# YdhG-like domain-containing protein (Actinomycetes): antibody design notes

Target: MTMNRNSEVDAFMETVGHPQKEAVEYLRAVILEAEPELTEQVKWNAPSFCRDGTDRITFQLKSRDVQLIFHRGVAVKDDAATFSFEDPSGLLKWRTADRGLVTFKDLDDIKAHEEAFVGLVGRWVRA

Starting antibody, heavy-chain and light-chain variable domains, each numbered sequentially: VH: EVQLVESGAEVKKPGSSVKVSCKASGGSFGSYQYSWVRQAPGQGLEWMGGIVLFLGTTNYAQKFQGRVTITADRSTSTVYMELSGLRSEDTAVYYCARGPHPDEDTKETLWGRGTLVTVSS VL: QSVLTQPPSASGTPGQRVTISCSGSSSNIGGSDVYWYQQLPGTAPKLLIYRNNQRPSGVPDRFSGSKSGTSASLAISGLRSEDEADYYCATWDNRIQDFVFGGGTKLTVL

This is the structural model for those sequences.
Amino acid sequence: MTMNRNSEVDAFMETVGHPQKEAVEYLRAVILEAEPELTEQVKWNAPSFCRDGTDRITFQLKSRDVQLIFHRGVAVKDDAATFSFEDPSGLLKWRTADRGLVTFKDLDDIKAHEEAFVGLVGRWVRA
Amino acid sequence: EVQLVESGAEVKKPGSSVKVSCKASGGSFGSYQYSWVRQAPGQGLEWMGGIVLFLGTTNYAQKFQGRVTITADRSTSTVYMELSGLRSEDTAVYYCARGPHPDEDTKETLWGRGTLVTVSS
Amino acid sequence: QSVLTQPPSASGTPGQRVTISCSGSSSNIGGSDVYWYQQLPGTAPKLLIYRNNQRPSGVPDRFSGSKSGTSASLAISGLRSEDEADYYCATWDNRIQDFVFGGGTKLTVL
Repeated sequence: MTMNRNSEVDAFMETVGHPQKEAVEYLRAVILEAEPELTEQVKWNAPSFCRDGTDRITFQLKSRDVQLIFHRGVAVKDDAATFSFEDPSGLLKWRTADRGLVTFKDLDDIKAHEEAFVGLVGRWVRA
Repeated sequence: EVQLVESGAEVKKPGSSVKVSCKASGGSFGSYQYSWVRQAPGQGLEWMGGIVLFLGTTNYAQKFQGRVTITADRSTSTVYMELSGLRSEDTAVYYCARGPHPDEDTKETLWGRGTLVTVSS
Repeated sequence: QSVLTQPPSASGTPGQRVTISCSGSSSNIGGSDVYWYQQLPGTAPKLLIYRNNQRPSGVPDRFSGSKSGTSASLAISGLRSEDEADYYCATWDNRIQDFVFGGGTKLTVL
């Protein structure tokens, strides 16, 4: 059990309908354990991970795969067009200059890339 | 004041498509989420789907999955809903609605006036 | 049939208190915030209640919402003739991953 776990997100996940629910829960635990300074909440009908009051990583539960949105929150960023972030793992697929997706097919896919993913999360939440 | 202005009423044949627009006034367009809700004559409200602009995500009600597409154009502050494969039961008023800004304490939802779409042969 | 069940009609006289129920399940009302909408004849819906029991700016305090278990209620005290409208509860259903409306309640002021 991690100190940053939120019982409201636990309750939300109890009723989630998702074909990869076990994998989603595993990945949620990986994120929280890797980054103790993150907090979590339910936002946009999904678990969302926050640092310093800003949502940074949010699940997309409507996808059949296990999908996370890496983003910089709702506030307009004045440096969005010049934002630069290096991802040597190749896990992050960019949708805009400062927003990207990470997608895993299933639990085995997560476990196969877990070390690289943890590194990505740590670099991302500090960017 | 902030308004949601929808495109005008349309008459469509079965099997065709309709695309309704919803123009938002009043800044911060990209920080909101928008929904489409329809109401057939004499019937209740039915959620069709929505878009969360700053996440770049859409969510479609299961009933409309495969027939509905929701998009946005930031340059014109406009949200669109396109419904394909129209049938007579798709005759309804189509509303756009804007949810509250996530960083504001205000919890208001704004609604357009609605666009009547009539599907007849 | 709606996922959320409301009585199809309700009535009261001016000054009376009326309540409108909304029944759901653990995957919707039980775990998600409930919203209430008022729709006056010929108009777009208007938000009355959000997050179970909160009123937006401009909504009179005679409208109140509550939630217990898998059920929600809208209460209208000091009933007025202008309250004659359709009322809808709505919430997120986490199992089917859809936003859902109740079937609506037509309130008549006698």

The structures and binding effects described here are plausible, but all of them were computed and none was measured.

## Heavy-chain Phe54Leu and Thr58Pro

Both residues sat in CDR-H2. Phe54 packed against the target's Trp44 and Val74, and its backbone hydrogen-bonded to Arg99. Thr58 only grazed Gln60. With both edits, predicted target affinity was lower than for the parent sequence, so neither was kept. Leu54 held Phe54's contacts and added Gly73, while Pro58 touched nothing steadily. The contacts do not account for the drop. Proline's rigidity may have strained the loop, but the pair was not separated.

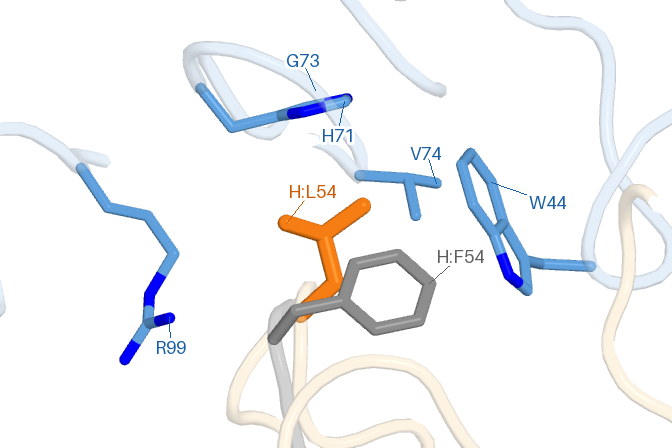
Heavy-chain Phe54Leu, with the old side chain in gray, the new one in orange and target residues Trp44, His71, Gly73, Val74 and Arg99 in blue. Each close-up shows one of several predicted models, with close polar atoms joined by dashes; some don't hold up in repeat predictions, and the text doesn't count them.

## Light-chain Asn94Val

Asn94, in CDR-L3, was densely connected. Its side chain hydrogen-bonded to the backbone of the target's Phe12 and to Thr15, and it packed on Phe12, Thr15 and Val16. Its backbone also paired with that of Gly17. In terms of binding the target, Asn94Val presumably made the antibody far inferior to the parent sequence, and it was dropped. The model no longer settled on a trustworthy pose. Valine cannot form side-chain hydrogen bonds, which probably explains much of the loss.

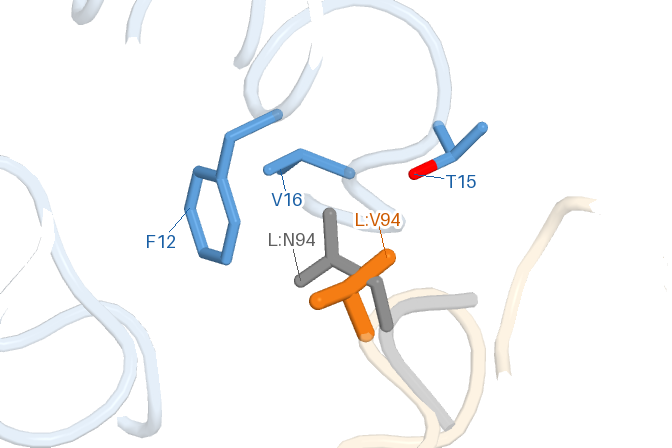
Light-chain Asn94Val, laid onto the earlier design's pose, near target residues Phe12, Thr15 and Val16.

## Light-chain Gly31Ala

Gly31, in CDR-L1, made no steady contact with the target. The modelled outcome was a binder likely tighter than the parent sequence, and Ala31 was carried forward. The new methyl group came just close enough to brush Phe12 and Thr15. A little extra nonpolar surface there may have helped, though such light contacts explain the gain only partly.

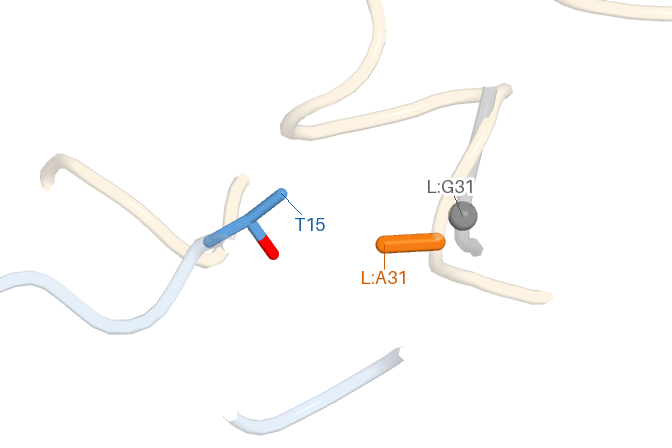
Light-chain Gly31Ala beside target residue Thr15.

## Light-chain Asn94Thr and Gln97Phe

This candidate changed two CDR-L3 positions. Asn94 still had its full set of contacts, and Gln97 made a backbone hydrogen bond to the target's Lys62. Predicted target affinity was lower than the parent sequence's, and both edits were discarded. Thr94 kept its packing on Phe12 and Val16 and its hydrogen bond to Thr15, and gained one to Thr15's backbone, but it lost the bonds to Phe12 and Gly17. Phe97 kept the backbone bond and packed on Leu61 and Lys62. The smaller threonine perhaps could not span Asn94's network, though Phe97 may share the blame.

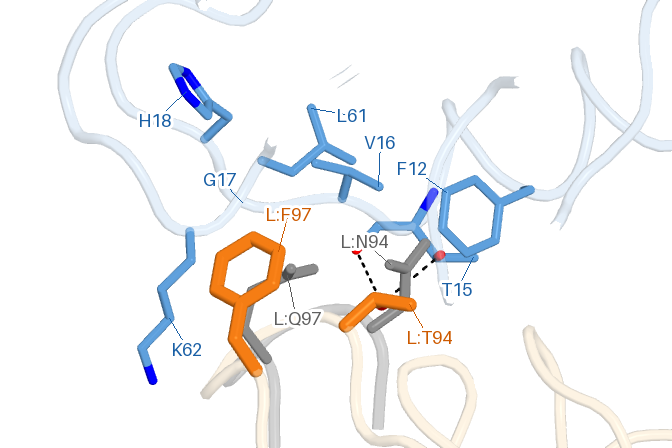
Light-chain Asn94Thr and Gln97Phe near target residues Phe12, Thr15, Val16, Gly17, His18, Leu61 and Lys62.

## Heavy-chain Gly56Ala and Glu104Tyr

Gly56, in CDR-H2, lightly touched the target's Arg99, and Glu104, in CDR-H3, had no steady contact. Together the edits presumably made the antibody inferior to the parent sequence, which stayed as it was. Ala56 gained a backbone hydrogen bond to Arg95, and Tyr104 skimmed Trp44 and Val74, but neighbouring Leu55 lost its backbone bond to Arg99. That exchange may have been unfavourable. Which edit mattered more is unknown.

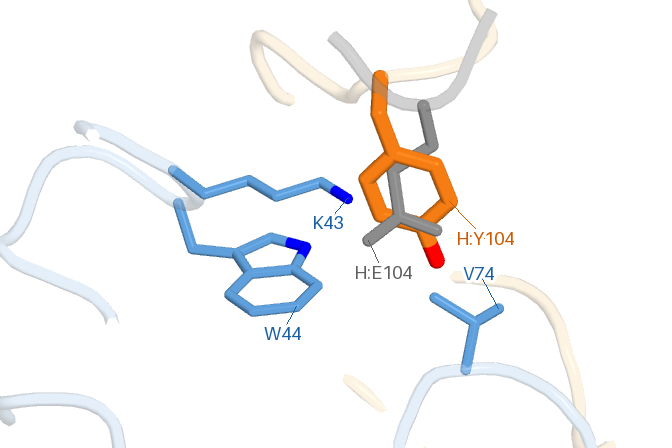
Heavy-chain Glu104Tyr near target residues Lys43, Trp44 and Val74.

## Light-chain Asn94Met and Arg95Leu

Asn94 was again replaced, this time along with its neighbour Arg95, which brushed the target's Thr15 and Gly17. The candidate was predicted to bind much more loosely than the parent sequence, and both edits were dropped. The whole pose shifted. Met94 packed on His18, Pro19 and Lys62, and Leu95 only grazed Arg64. Heavy-chain Asp103 gained a salt bridge with Lys43, yet Leu55 lost its hold on Trp44, His71 and Arg99. Methionine cannot replace asparagine's polar bonds, a likely contributor to the loss.

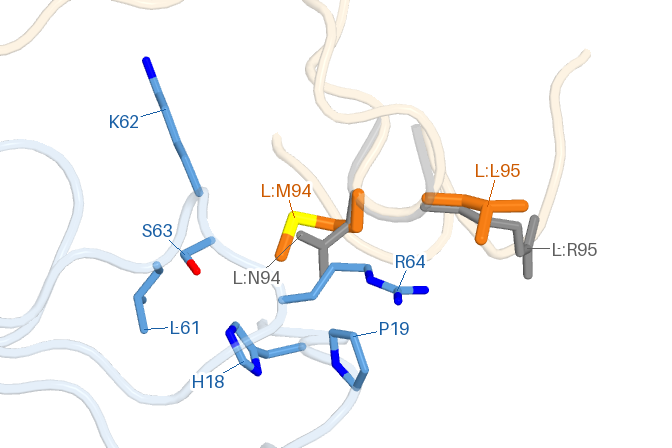
Light-chain Asn94Met and Arg95Leu, with the old antibody laid onto the new pose, near target residues His18, Pro19, Leu61, Lys62, Ser63 and Arg64.

## Heavy-chain Asp103Asn

Asp103, in CDR-H3, made no steady contact in the parent model. Predicted target affinity was nonetheless much lower than the parent sequence's, and Asp103 was retained. The antibody took up a different pose, with Asn103 packed on the target's Lys43. The edit removed a negative charge, which may have been useful near this basic residue.

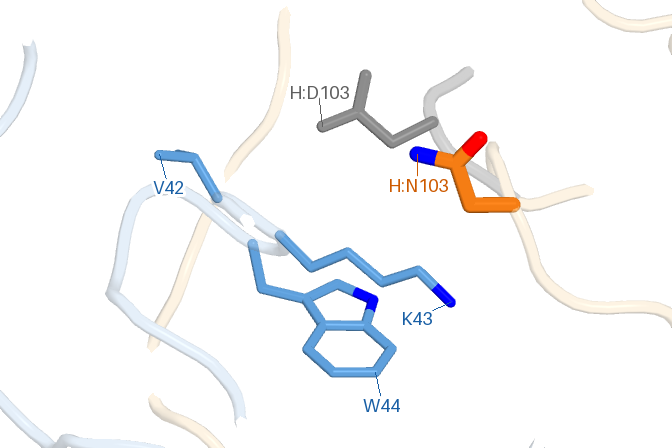
Heavy-chain Asp103Asn near target residues Val42, Lys43 and Trp44.

## Light-chain Ser26Tyr and Trp92Arg

Ser26, in CDR-L1, barely reached the target's Thr15, while Trp92, in CDR-L3, packed on Asn45. The two edits presumably made the antibody inferior to the parent sequence, and neither was kept. Tyr26 packed on Thr15, and Arg92 both packed on and hydrogen-bonded to Asn45. However, Asn94 lost its bond to Phe12's backbone and its packing on Val16. The larger Tyr26 may have disturbed Asn94, but Arg92 could equally be responsible.

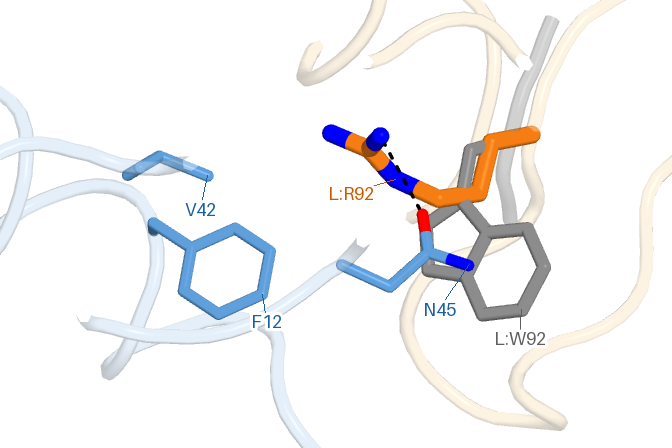
Light-chain Trp92Arg near target residues Phe12, Val42 and Asn45.

## Heavy-chain Phe54Leu and light-chain Phe99Trp

Phe54Leu returned with a different partner. Phe54 still packed on the target's Trp44 and Val74, with its backbone bonded to Arg99, while light-chain Phe99, in CDR-L3, had no steady contact. The candidate was predicted to bind more tightly than the parent sequence, and both edits were carried forward. Leu54 packed on Trp44, Gly73 and Val74 but lost the backbone bond. Trp99 lightly touched Asn45. Heavy-chain Val52 and Pro102 now packed on Trp44, and Asp103 formed a salt bridge with Lys43. The smaller Leu54 may have let the heavy-chain loops settle closer, though Trp99's share is unresolved.

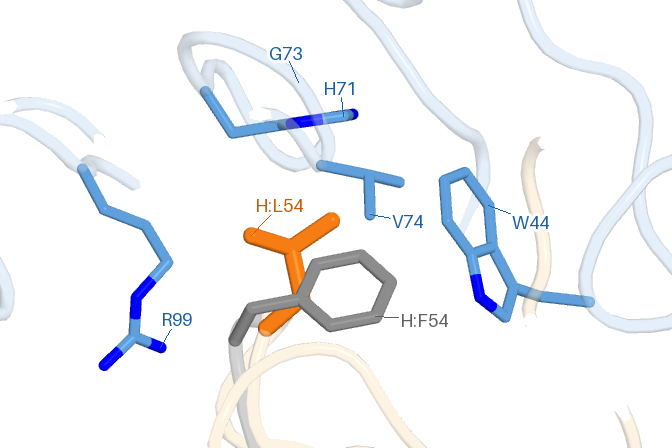
Heavy-chain Phe54Leu near target residues Trp44, His71, Gly73, Val74 and Arg99.

## Light-chain Gln97Phe

Here Gln97Phe was tried alone. Gln97's backbone bonded to the target's Lys62. Predicted target affinity fell far below the parent sequence's, so Gln97 stayed. No reliable pose emerged, leaving no contacts to interpret. Phenylalanine's bulk may simply have fitted poorly here.

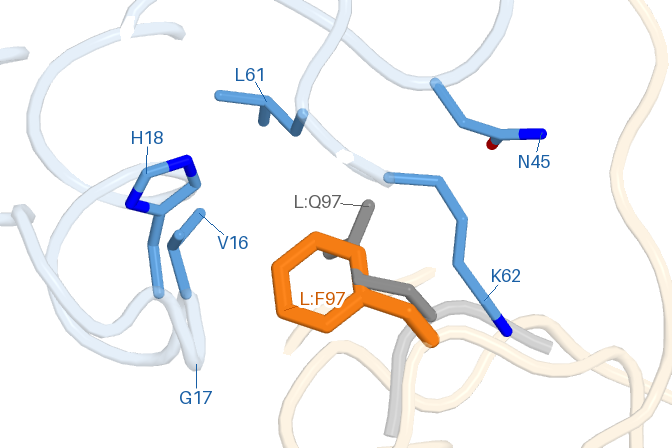
Light-chain Gln97Phe, laid onto the earlier design's pose, near target residues Val16, Gly17, His18, Asn45, Leu61 and Lys62.

## Heavy-chain Leu54Asn

Leu54 packed on the target's Trp44, Gly73 and Val74. In terms of binding, Leu54Asn presumably made the antibody far inferior to the parent sequence, and it was rejected. The modelled pose was no longer dependable. Polar asparagine is probably a poor match for a largely nonpolar patch.

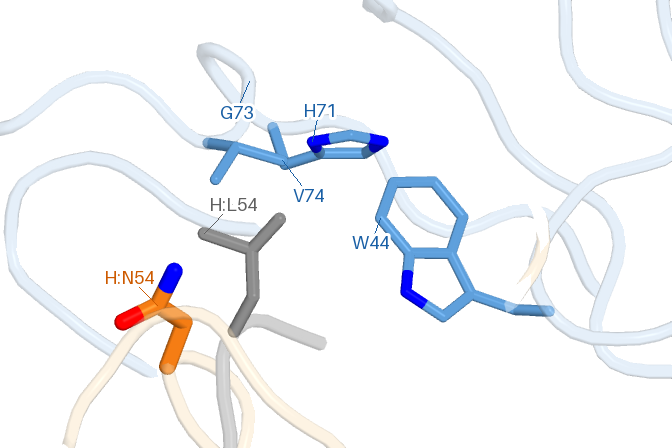
Heavy-chain Leu54Asn, laid onto the earlier design's pose, near target residues Trp44, His71, Gly73 and Val74.

## Heavy-chain Ser31Thr and Gly56Asp

Ser31, in CDR-H1, used its side chain to hydrogen-bond to the backbone of the target's Val74. Gly56 only grazed Arg99. The pair was predicted to give a tighter binder than the parent sequence, and both edits were carried forward. Thr31 merely brushed Val74, but Asp56 formed a salt bridge and a backbone hydrogen bond with Arg95. Light-chain Gln97 also began packing on Leu61 and Lys62. The new charge pairing is the likeliest source of the gain, though Thr31 was not tested separately.

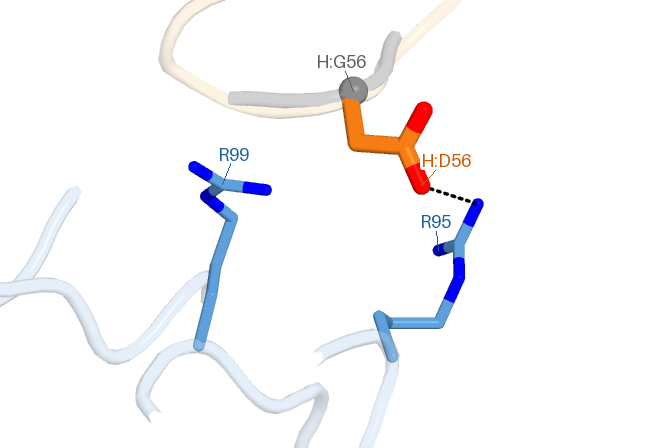
Heavy-chain Gly56Asp near target residues Arg95 and Arg99.

## Heavy-chain Leu54Phe and Glu104Arg

Leu54 packed on the target's Trp44, Gly73 and Val74 and had regained its backbone bond to Arg99. Glu104 touched nothing steadily. Predicted target affinity was lower than the parent sequence's, and neither edit was kept. Phe54 preserved all of Leu54's contacts and added His71, while Arg104 remained free of the target. The contacts therefore do not explain the loss.

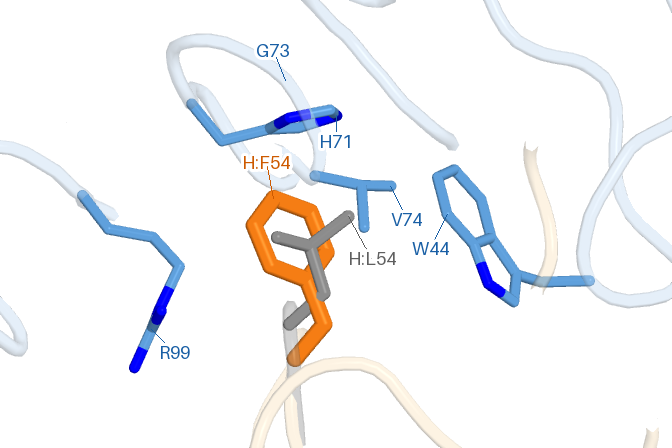
Heavy-chain Leu54Phe near target residues Trp44, His71, Gly73, Val74 and Arg99.

## Heavy-chain Thr31Glu and light-chain Gln97Phe

Thr31 brushed the target's Val74, and Gln97 packed on Leu61 and Lys62. Together the edits presumably made the antibody inferior to the parent sequence, and both were dropped. Glu31 packed on Val74, and Phe97 spread over Val16, His18, Leu61 and Lys62. Meanwhile, Asn94 lost its bond to Phe12's backbone and its packing on Thr15. The bulky Phe97 may have crowded Asn94, although Glu31 cannot be excluded.

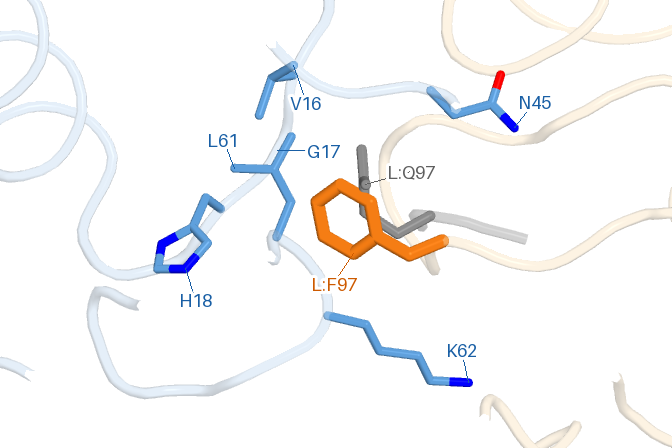
Light-chain Gln97Phe near target residues Val16, Gly17, His18, Asn45, Leu61 and Lys62.

## Heavy-chain Glu104Arg

This candidate isolated an earlier edit at Glu104, which had no steady target contact. It was predicted to bind about as well as the parent sequence, which was left unchanged. Arg104 made no steady contact either, consistent with the neutral result. By inference, Leu54Phe caused most of the loss seen when the two were paired.

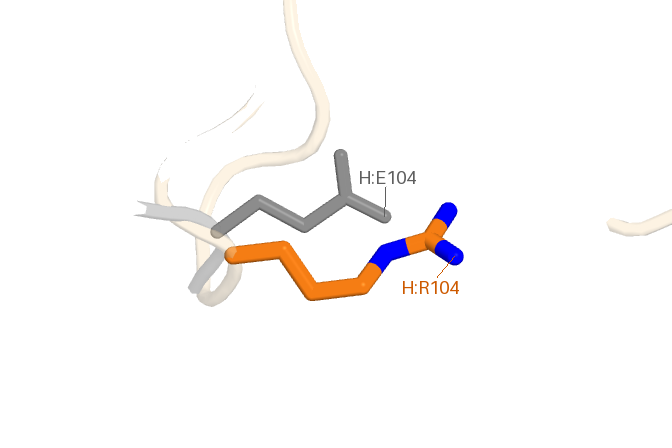
Heavy-chain Glu104Arg, with no target residue close enough to be drawn.

## Heavy-chain Asn59Ser and light-chain Asn94Leu

Asn59, in CDR-H2, packed on and hydrogen-bonded to the target's Lys62, while Asn94 kept its polar network. Predicted target affinity was much lower than the parent sequence's, and neither edit was kept. Ser59 made no steady contact, Leu94 moved to Pro19 and Lys62, and the pose shifted. Heavy-chain Leu54 lost Gly73 and Val74. Leucine cannot make asparagine's hydrogen bonds, a probable factor, but Ser59 may also have contributed.

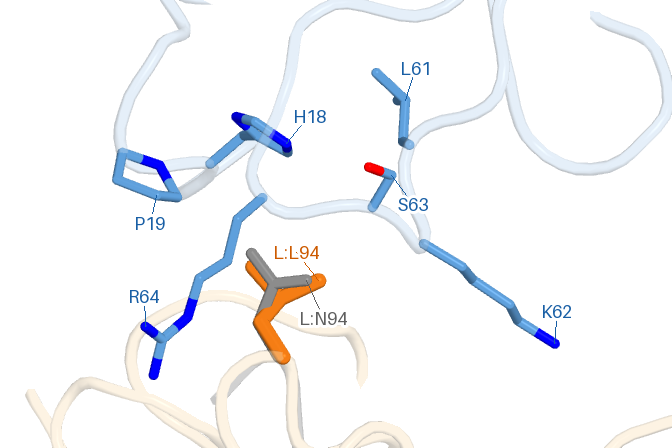
Light-chain Asn94Leu, with the old antibody laid onto the new pose, near target residues His18, Pro19, Leu61, Lys62, Ser63 and Arg64.

## Final design

The overall best design carried heavy-chain Ser31Thr, Phe54Leu and Gly56Asp with light-chain Gly31Ala and Phe99Trp. It was predicted to bind far better than the starting antibody.

Final antibody, heavy-chain and light-chain variable domains: VH: EVQLVESGAEVKKPGSSVKVSCKASGGSFGTYQYSWVRQAPGQGLEWMGGIVLLLDTTNYAQKFQGRVTITADRSTSTVYMELSGLRSEDTAVYYCARGPHPDEDTKETLWGRGTLVTVSS VL: QSVLTQPPSASGTPGQRVTISCSGSSSNIGASDVYWYQQLPGTAPKLLIYRNNQRPSGVPDRFSGSKSGTSASLAISGLRSEDEADYYCATWDNRIQDWVFGGGTKLTVL

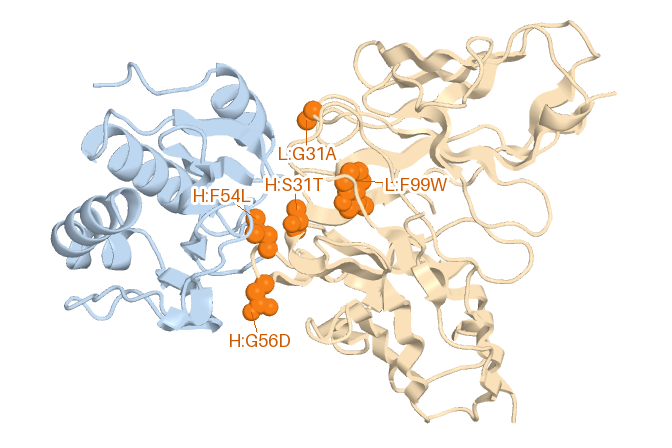
The whole final complex, with the target in pale blue, the antibody in pale orange and the side chains that differ from the start as orange spheres.

## What this target wants from a binder

The predictions favored a nonpolar heavy-chain CDR-H2 against Trp44, Gly73 and Val74. At position 54, leucine looked better than phenylalanine in the later background, and asparagine looked very poor. Nearby, the target's basic residues appeared to reward acidic side chains. Asp103 was best left alone, and Asp56 probably helped through Arg95, although it arrived with Thr31.

In the light chain, Asn94 was the clearest residue to protect. Valine alone was strongly unfavorable, and threonine, methionine and leucine all fell short in paired edits. Gln97 should also stay, since phenylalanine failed alone and in both pairs. Small Ala31 was favored beside Thr15. Position 104 tolerated arginine, so it offered little to gain or lose by that change. Above all, the predictions advised against trading Asn94's hydrogen bonds for greasy bulk, even where the new side chain found contacts of its own.